Q: A tyrosine lies amid a largely hydrophobic stretch of helices on the target, a DUF2378 family protein from Candidatus Edwardsbacteria.

The target sequence is: MPKTKGTGIVWLRELIEYQGAEAEQQVAKALSPEDYKNYRAAMPINWISEESATNIYRAAGNILFAEKANVLEEVGRGMAKNNMTGIYSIFLKLVTIPFMLKQASRLWKTYHDSGKASVEEAQGQNRITFKVSDFSELPKEMRQVLRGYILGLSELVKAQNTRVELDESDPGEWRWVITWQ

The starting minibinder is: MSKKEELEEYLKKLESLVEKAAKNDDGFEELFDFMEEFQDKFGDYFTEEVLERIKKIFKKFEEAFR

Predicted structure:
């Protein structure tokens, strides 16, 4: 069973708790008993199934980002910005999108126990593809969260008009195509 | 050792790890781990002066990160 770390869940839980009892009740109602247990027990070092994490992201995201056009992208965007504070944000202002995504691909195994991440850079074209292979069972909604995460990272780097297109045509290799100006 | 002296040691180590990472892609994991430790231990002491020093350290090697 593919698993991911609970860091994003901890952040979402803190935001829901800040909203108050009504928001907490809505999350509890939206999750199965098992997913709710994972939501309450999550710690940054915990491994949680990708499916359960995806369900939690959807439930908390629906409450926190109800007004947004793409709830799961906003979850991913917020996760990236929450992870990249302080000294990291200073560093990110000095790097390029290709450099950042190369480092993100090297860190994939730290946050996911399944799949292999890599990048394919189009020299001289302000384009890079982030790729995940050997993970055809990566949940569809998690692929949307990852799109939002890449957007969030790119907004921390000094780049303009960043776009991220998700290419799901080959489940053997999921692709996020990033372009910027 | 005072807090100030320990902070200076961390700034020197940061610069050393940034330089190492600038010369060898394999050095970034160690750098990122240290950045997390540095922020955890000294984040409350990141005055404007300290942040400017951190920025200058990164900027000294920025060509390697582009």
């Amino acid at each position: 069973m593919p698993k991911t770390k609970g860091t994003g869940i901890v952040w979402l839980r803190e935001l829901i708790e800040y909203q108050g009892a009504e928001a907490e009740q809505q999350v509890a109602k939206a999750l199965s008993p098992e997913d709710y247990k994972n939501y309450r027990a999550a710690m940054p070092i915990n491994w949680i199934s990708e499916e359960s994490a995806t369900n939690i992201y959807r439930a908390a995201g629906n409450i926190l980002f109800a007004e947004k056009a793409n709830v799961l992208e906003e979850v991913g965007r917020g996760m990236a910005k929450n992870n990249m504070t302080g000294i990291y944000s200073i560093f990110l202002k000095l790097v390029t999108i290709p450099f950042m995504l190369k480092q993100a691909s090297r860190l994939w195994k730290t946050y996911h126990d399944s799949g292999k991440a890599s990048v394919e850079e189009a020299q001289g074209q302000n384009r890079i593809t982030f790729k995940v292979s050997d993970f055809s069972e990566l949940p569809k909604e998690m692929r949307q969260v990852l799109r939002g995460y890449i957007l969030g990272l790119s907004e921390l780097v000094k780049a303009q008009n960043t776009r991220v297109e998700l290419d799901e045509s080959d489940p053997g290799e999921w692709r996020w195509v990033i372009t910027w100006q | 050792m005072s807090k100030k002296e320990e902070l200076e040691e961390y700034l020197k180590k940061l610069e050393s790890l940034v330089e190492k990472a600038a010369k060898n892609d394999d050095g970034f994991e160690e750098l990122f781990d240290f950045m997390e430790e540095f922020q955890d231990k000294f984040g409350d002491y990141f005055t404007e002066e300290v942040l400017e020093r951190i920025k200058k350290i990164f900027k000294k090697f920025e060509e390697a990160f582009r």

How should I read the results?

A: Structures and effects on binding all come from a model, with nothing measured. Residues numbered up to 66 here are the binder's, and higher ones the target's. Each round is compared with the baseline, the best design so far.

Q: F32, on binder helix 2, touches F91 and Q103, and its backbone bonds to that tyrosine, Y88. F65, on helix 3, touches F91, V95, T96 and F99. How would you categorise F32Y/F65Y?

A: Strongly affinity-reducing, by prediction. Y32 reaches M84 and L107 and hydrogen-bonds to Y111, but Y65 keeps only F99. Burying hydroxyls among hydrophobic residues may be costly.

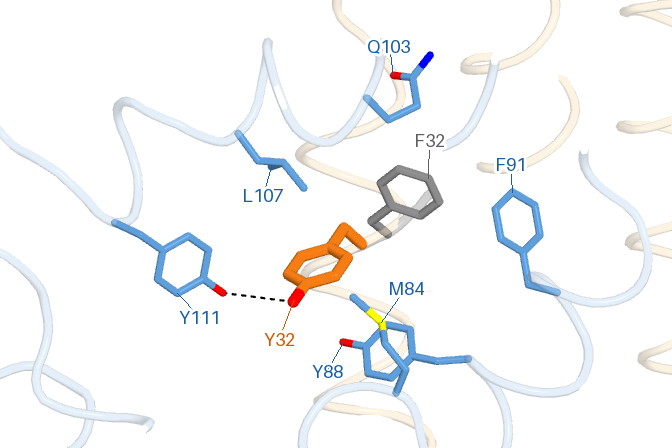
F32Y near M84, Y88, F91 and Y111, with the old side chain gray, the new orange and target residues blue. In every panel, a dashed line is a polar contact in that particular model; the text counts only contacts that most of the models share.

Q: Does F32I/M35T gain or lose affinity? M35, also on helix 2, packs against I87, Y88 and F91.

A: It loses much predicted affinity. T35 hydrogen-bonds to Y88, but neither smaller side chain reaches F91, which probably leaves the interface underfilled.

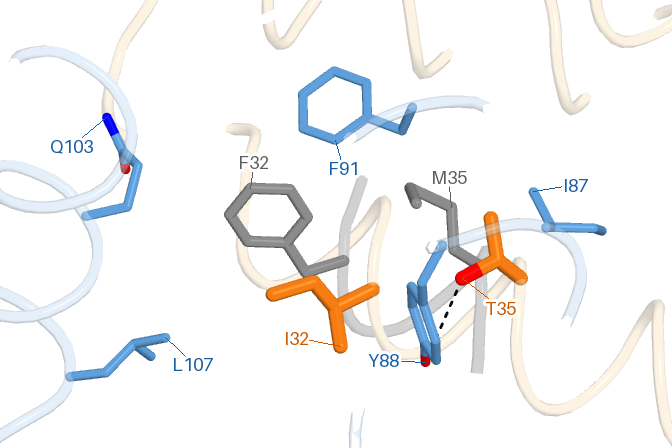
F32I/M35T near I87, Y88 and F91.

Q: Would F32W/Q39N be a step backward? Helix 2's Q39 touches G86 and bonds to the backbone of I87.

A: No, a predicted step forward, and the new baseline. W32 spans M84, Y88, F91, M100 and L107 and bonds to Y111, while N39 adds a bond to the T85 backbone. Fuller packing and better loop anchoring could both contribute.

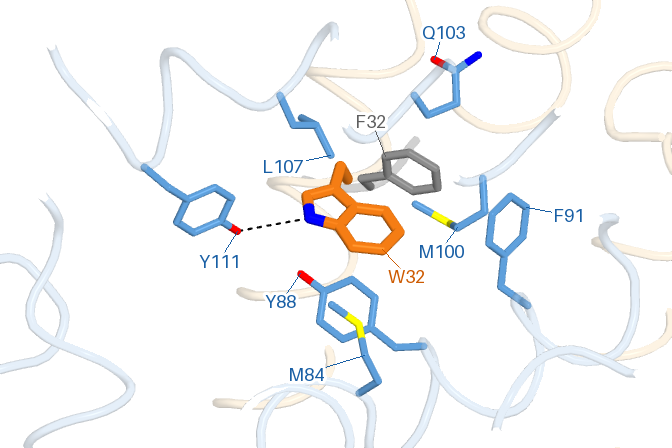
F32W among M84, Y88, F91, M100, L107 and Y111.

Q: On helix 2, F28 now contacts F91, F99, Q103 and L107. On helix 3, K55 touches I90. Which category fits F28I/K55R?

A: Affinity-reducing, in the model. R55 keeps I90, but I28 loses F91 and L107, suggesting that a branched side chain cannot cover the ring's footprint.

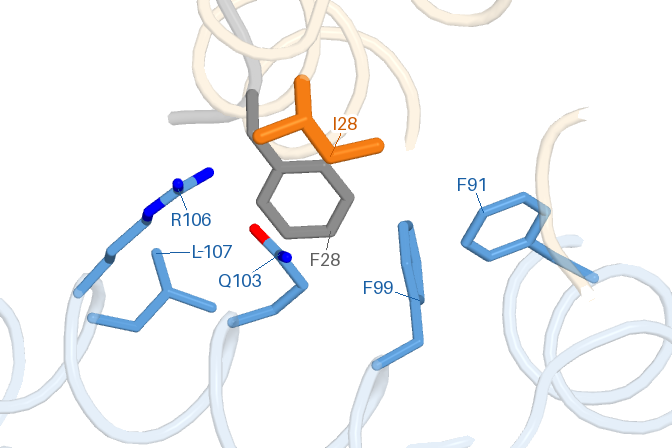
F28I near F91, F99, Q103 and L107.

Q: Does L14F/D25E/E36A gain or lose? L14, on helix 1, touches I87. On helix 2, D25 salt-bridges R106 and E36 rests on Y88.

A: Neither; predicted affinity is about conserved, and the baseline stays. F14 keeps I87, E25 touches R106 without the bridge, and A36 retains just its backbone bond to Y88. These contacts may be minor, or the effects may cancel.

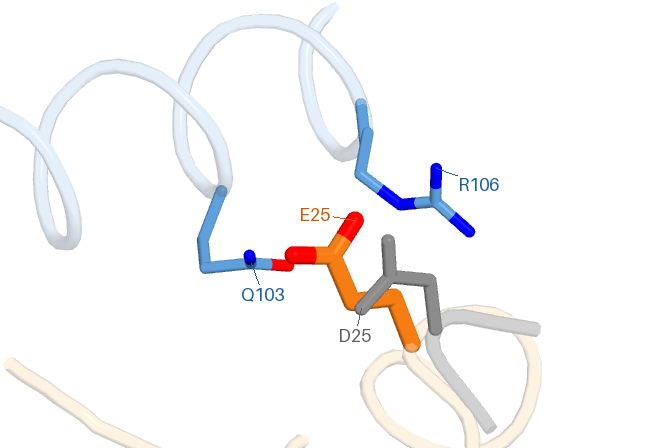
D25E beside Q103 and R106.

Q: Is F28M/L51V/F58N a step backward? Besides F28, it replaces helix 3's L51, on I90, and F58, on I87, I90, F91 and L94.

A: Yes, predicted binding worsens sharply. No reliable pose emerges, so contacts cannot explain it, though a polar asparagine seems ill suited to that greasy patch.

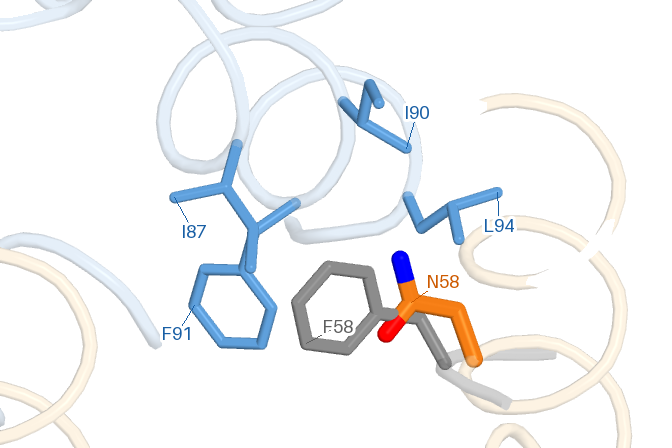
F58N, laid onto the baseline's pose, near I87, I90, F91 and L94.

Q: How about categorising F28E/E36G/K59E? F28 and E36 sit as before, and helix 3's K59 lies against L94.

A: Predicted to be affinity-reducing. G36 keeps the backbone bond and E59 keeps L94, but E28 retains only F99, and the D25–R106 bridge disappears. A carboxylate probably fits poorly among aromatic rings.

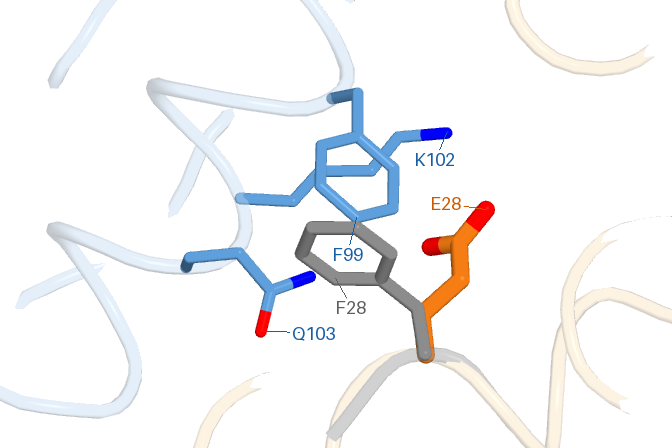
F28E near F99, K102 and Q103, with the old binder laid onto the new pose.

Q: Does F28L/E36W/F65Y gain or lose? In the baseline, F65 shares F91 and F99 with F28.

A: It loses heavily in the prediction. W36 lies on Y88, but neither L28 nor Y65 holds a stable contact, so the aromatic cluster apparently comes apart.

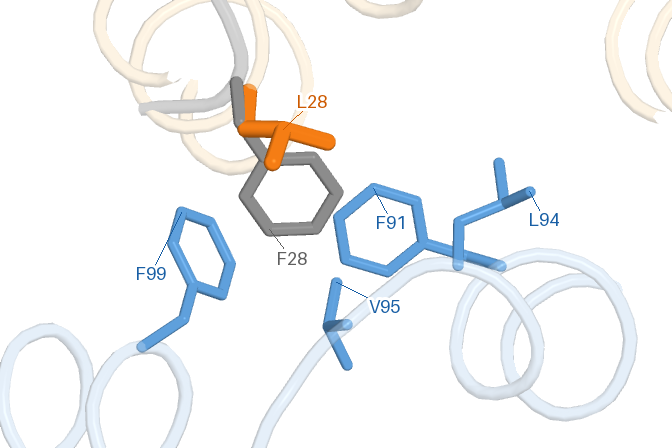
F28L near F91, L94, V95 and F99, with the old binder laid onto the new pose.

Q: Would W32Y/F38K set the binder back? W32 reaches from M84 to Y111, and F38, on the same helix, touches I87.

A: Yes, by a large predicted margin. Y32 keeps only Y88, and K38 has no lasting contact. Lost hydrophobic coverage at either position could be responsible.

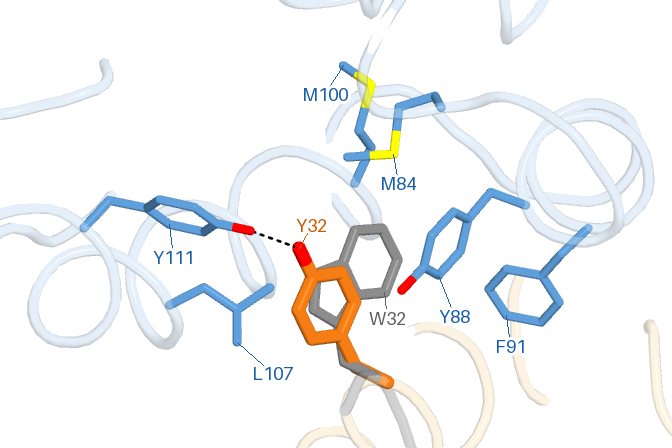
W32Y among M84, Y88, F91, M100, L107 and Y111.

Q: Where does L14I/N39V/A64F fall? L14 touches I87, N39 bonds to the T85 and I87 backbone, and helix 3's A64 grazes F99.

A: Strongly affinity-reducing, as modelled. The binder cannot be placed with confidence, leaving the cause open, although valine's side chain cannot make asparagine's hydrogen bonds.

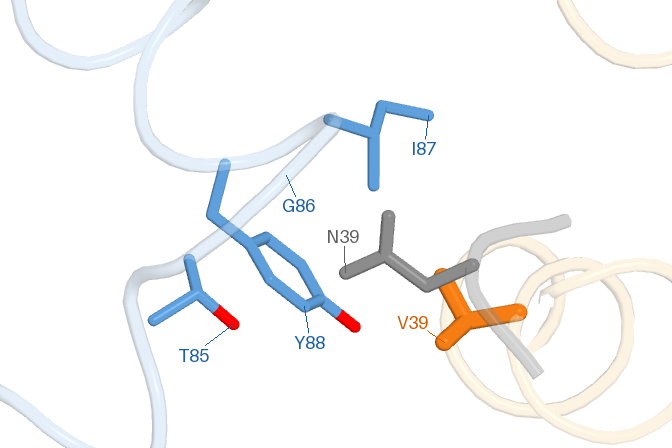
N39V beside T85, G86, I87 and Y88.

Q: Is affinity gained or lost with N39A/K55R/K59M? The original residues meet the T85–I87 stretch, I90 and L94, respectively.

A: Much is lost, the model predicts. R55 and M59 keep their partners, while A39 only brushes I87. The missing backbone bonds are a plausible cause.

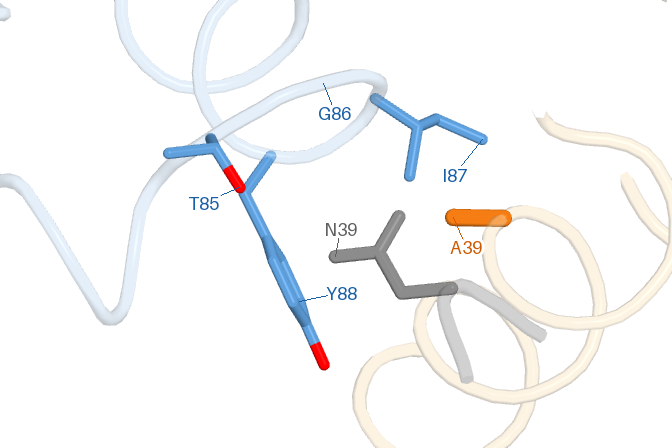
N39A beside T85, G86, I87 and Y88.

Q: Is E36M/F58H/F65L a step backward? E36 rests on Y88, and both phenylalanines pack against F91 and its neighbours.

A: Yes, a large predicted one, with no trustworthy pose to inspect. Histidine is more polar than phenylalanine and leucine smaller, so either might weaken the packing.

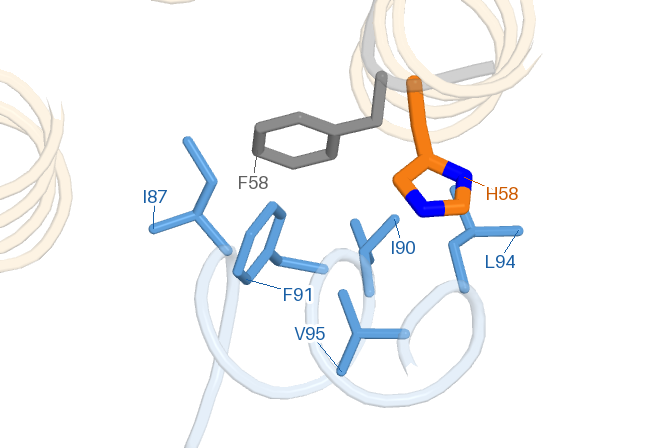
F58H, laid onto the baseline's pose, near I87, I90, F91 and L94.

Q: How would you class F28Y/E36K/E62R? F28 and E36 have their usual partners, and helix 3's E62 skims L94.

A: Affinity-reducing, by prediction. K36 keeps Y88, R62 makes no consistent contact, and Y28 loses F91 and L107. Even a similar ring seems to fit less well once it carries a hydroxyl.

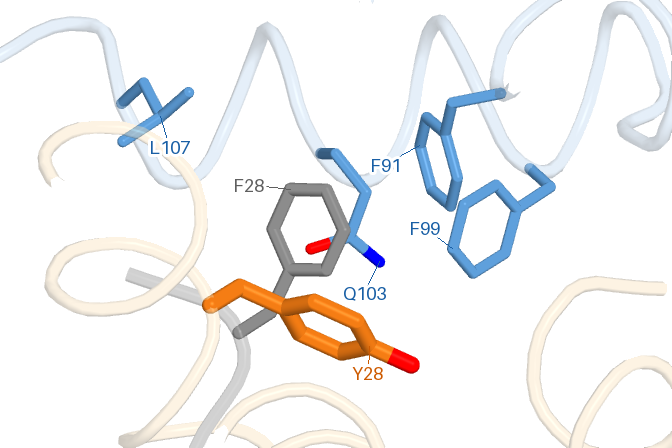
F28Y near F91, F99, Q103 and L107.

Q: Does E29P/K59S/A64M gain or lose? Helix 2's E29 touches L107, salt-bridges K109 and bonds to T110. K59 touches L94, and A64 grazes F99.

A: It loses predicted affinity. P29 keeps L107 without the polar bonds, S59 scarcely reaches L94, and M64 still only grazes F99. The contacts don't single out a cause.

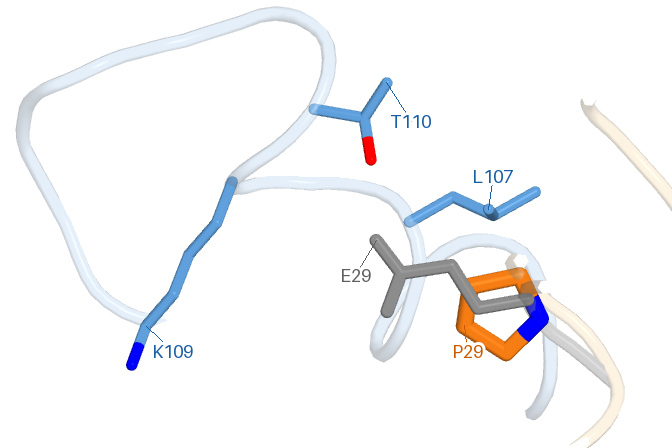
E29P near L107, K109 and T110.

Q: Would F65Q/R66Q be a step backward? F65 packs on F91 and F99, and the terminal R66 brushes L94, T96 and F99.

A: Yes, modelled binding worsens greatly. Q65 makes only glancing contacts, and Q66 none that persist. An amide is probably a poor stand-in for a ring here.

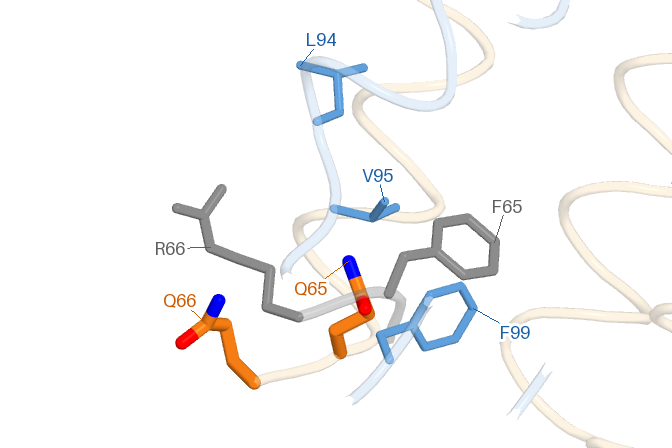
F65Q/R66Q near L94, V95 and F99, with the old binder laid onto the new pose.

Q: What category suits F28L/L51G? F28 sits against F91, F99, Q103 and L107, and L51 against I90.

A: Affinity-reducing, in the model. L28 loses F91 and L107, and G51 hardly meets I90. Both remove hydrophobic bulk, and glycine may also loosen the helix.

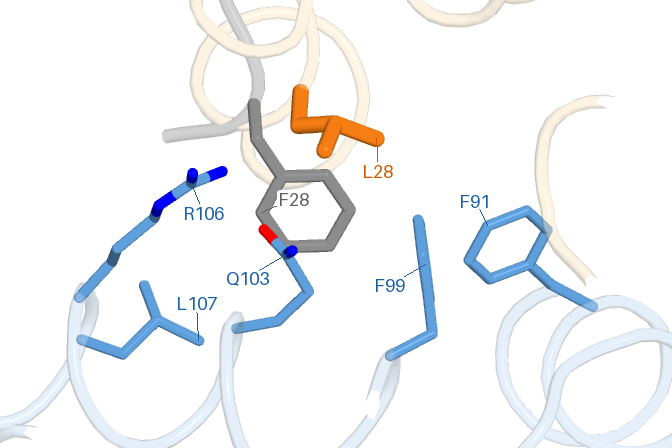
F28L near F91, F99, Q103 and L107.

Q: Does D25E/E29P/K55T gain or lose? D25 pairs with R106, E29 meets L107, K109 and T110, and K55 touches I90.

A: It gains predicted affinity and becomes the baseline. E25 bridges both K102 and R106 and bonds to Q103, P29 keeps L107, and T55 brushes I90 and L94. Glutamate's reach may help, and proline may suit the start of a helix. Yet both appear in earlier combinations without a gain, so no substitution earns sole credit.

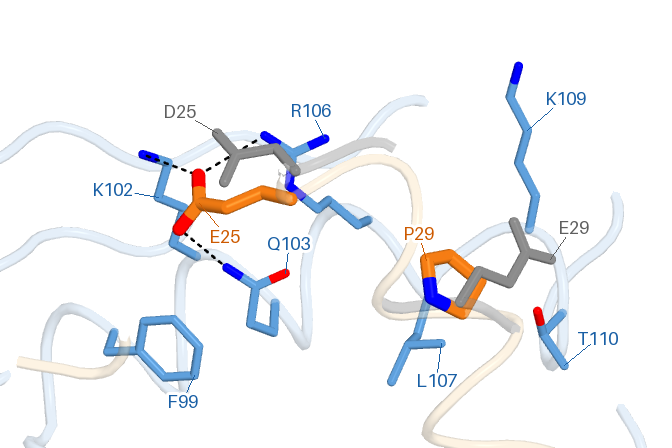
D25E/E29P near K102, Q103, R106 and L107.

Q: Is E25D/N39K/F65N a step backward? E25 holds K102, Q103 and R106, N39 bonds to the T85 and I87 backbone, and F65 touches F91, V95 and F99.

A: Yes, predicted binding falls steeply. D25 keeps only R106, K39 trades the backbone bonds for contact with Y88, and N65 keeps only F99. Each loss could contribute.

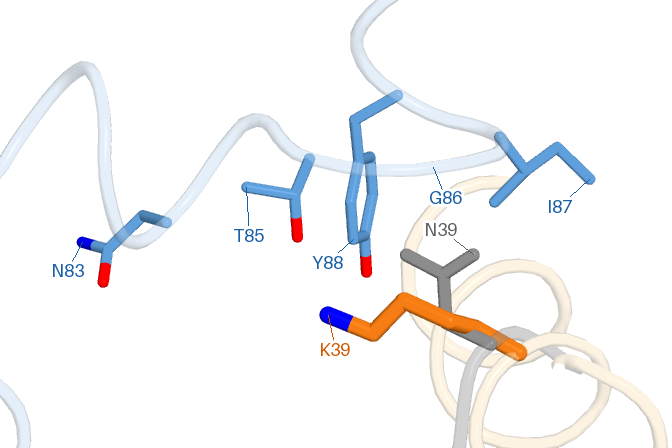
N39K near T85, G86, I87 and Y88.

Q: Which design is best overall?

A: The one carrying D25E/E29P/F32W/Q39N/K55T, which has a confidently modelled interface and is predicted to bind far better than the start.

Its sequence is: MSKKEELEEYLKKLESLVEKAAKNEDGFPELWDFMEEFNDKFGDYFTEEVLERITKIFKKFEEAFR

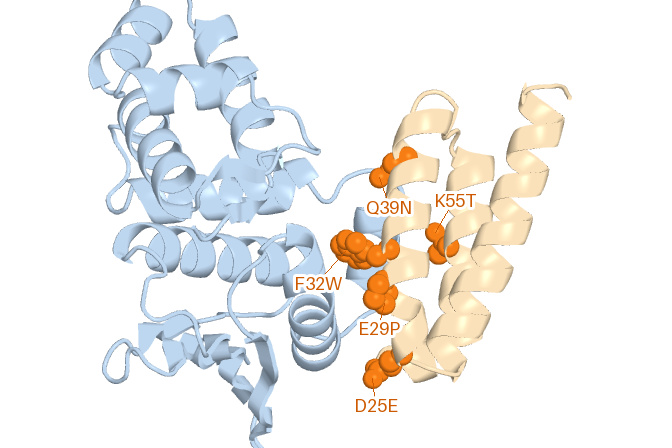
The final complex, with the target pale blue, the binder pale orange and side chains that differ from the start as orange spheres.

Q: What does this target want from a binder?

A: The predictions favor aromatic packing around the target's F91: phenylalanines at binder positions 28, 58 and 65, and tryptophan at 32 reaching M84, Y88, M100 and L107. Hydrophobic M35, F38, L51 and I54 cover I87 and I90. At the edges, they favor asparagine at 39 for the T85 and I87 backbone and, more tentatively, glutamate at 25 for K102 and R106.

They disfavor smaller, polar or charged replacements for those aromatics, even tyrosine, and side chains at 39 that give up the backbone bonds. Because the substitutions come in groups, each preference remains an inference.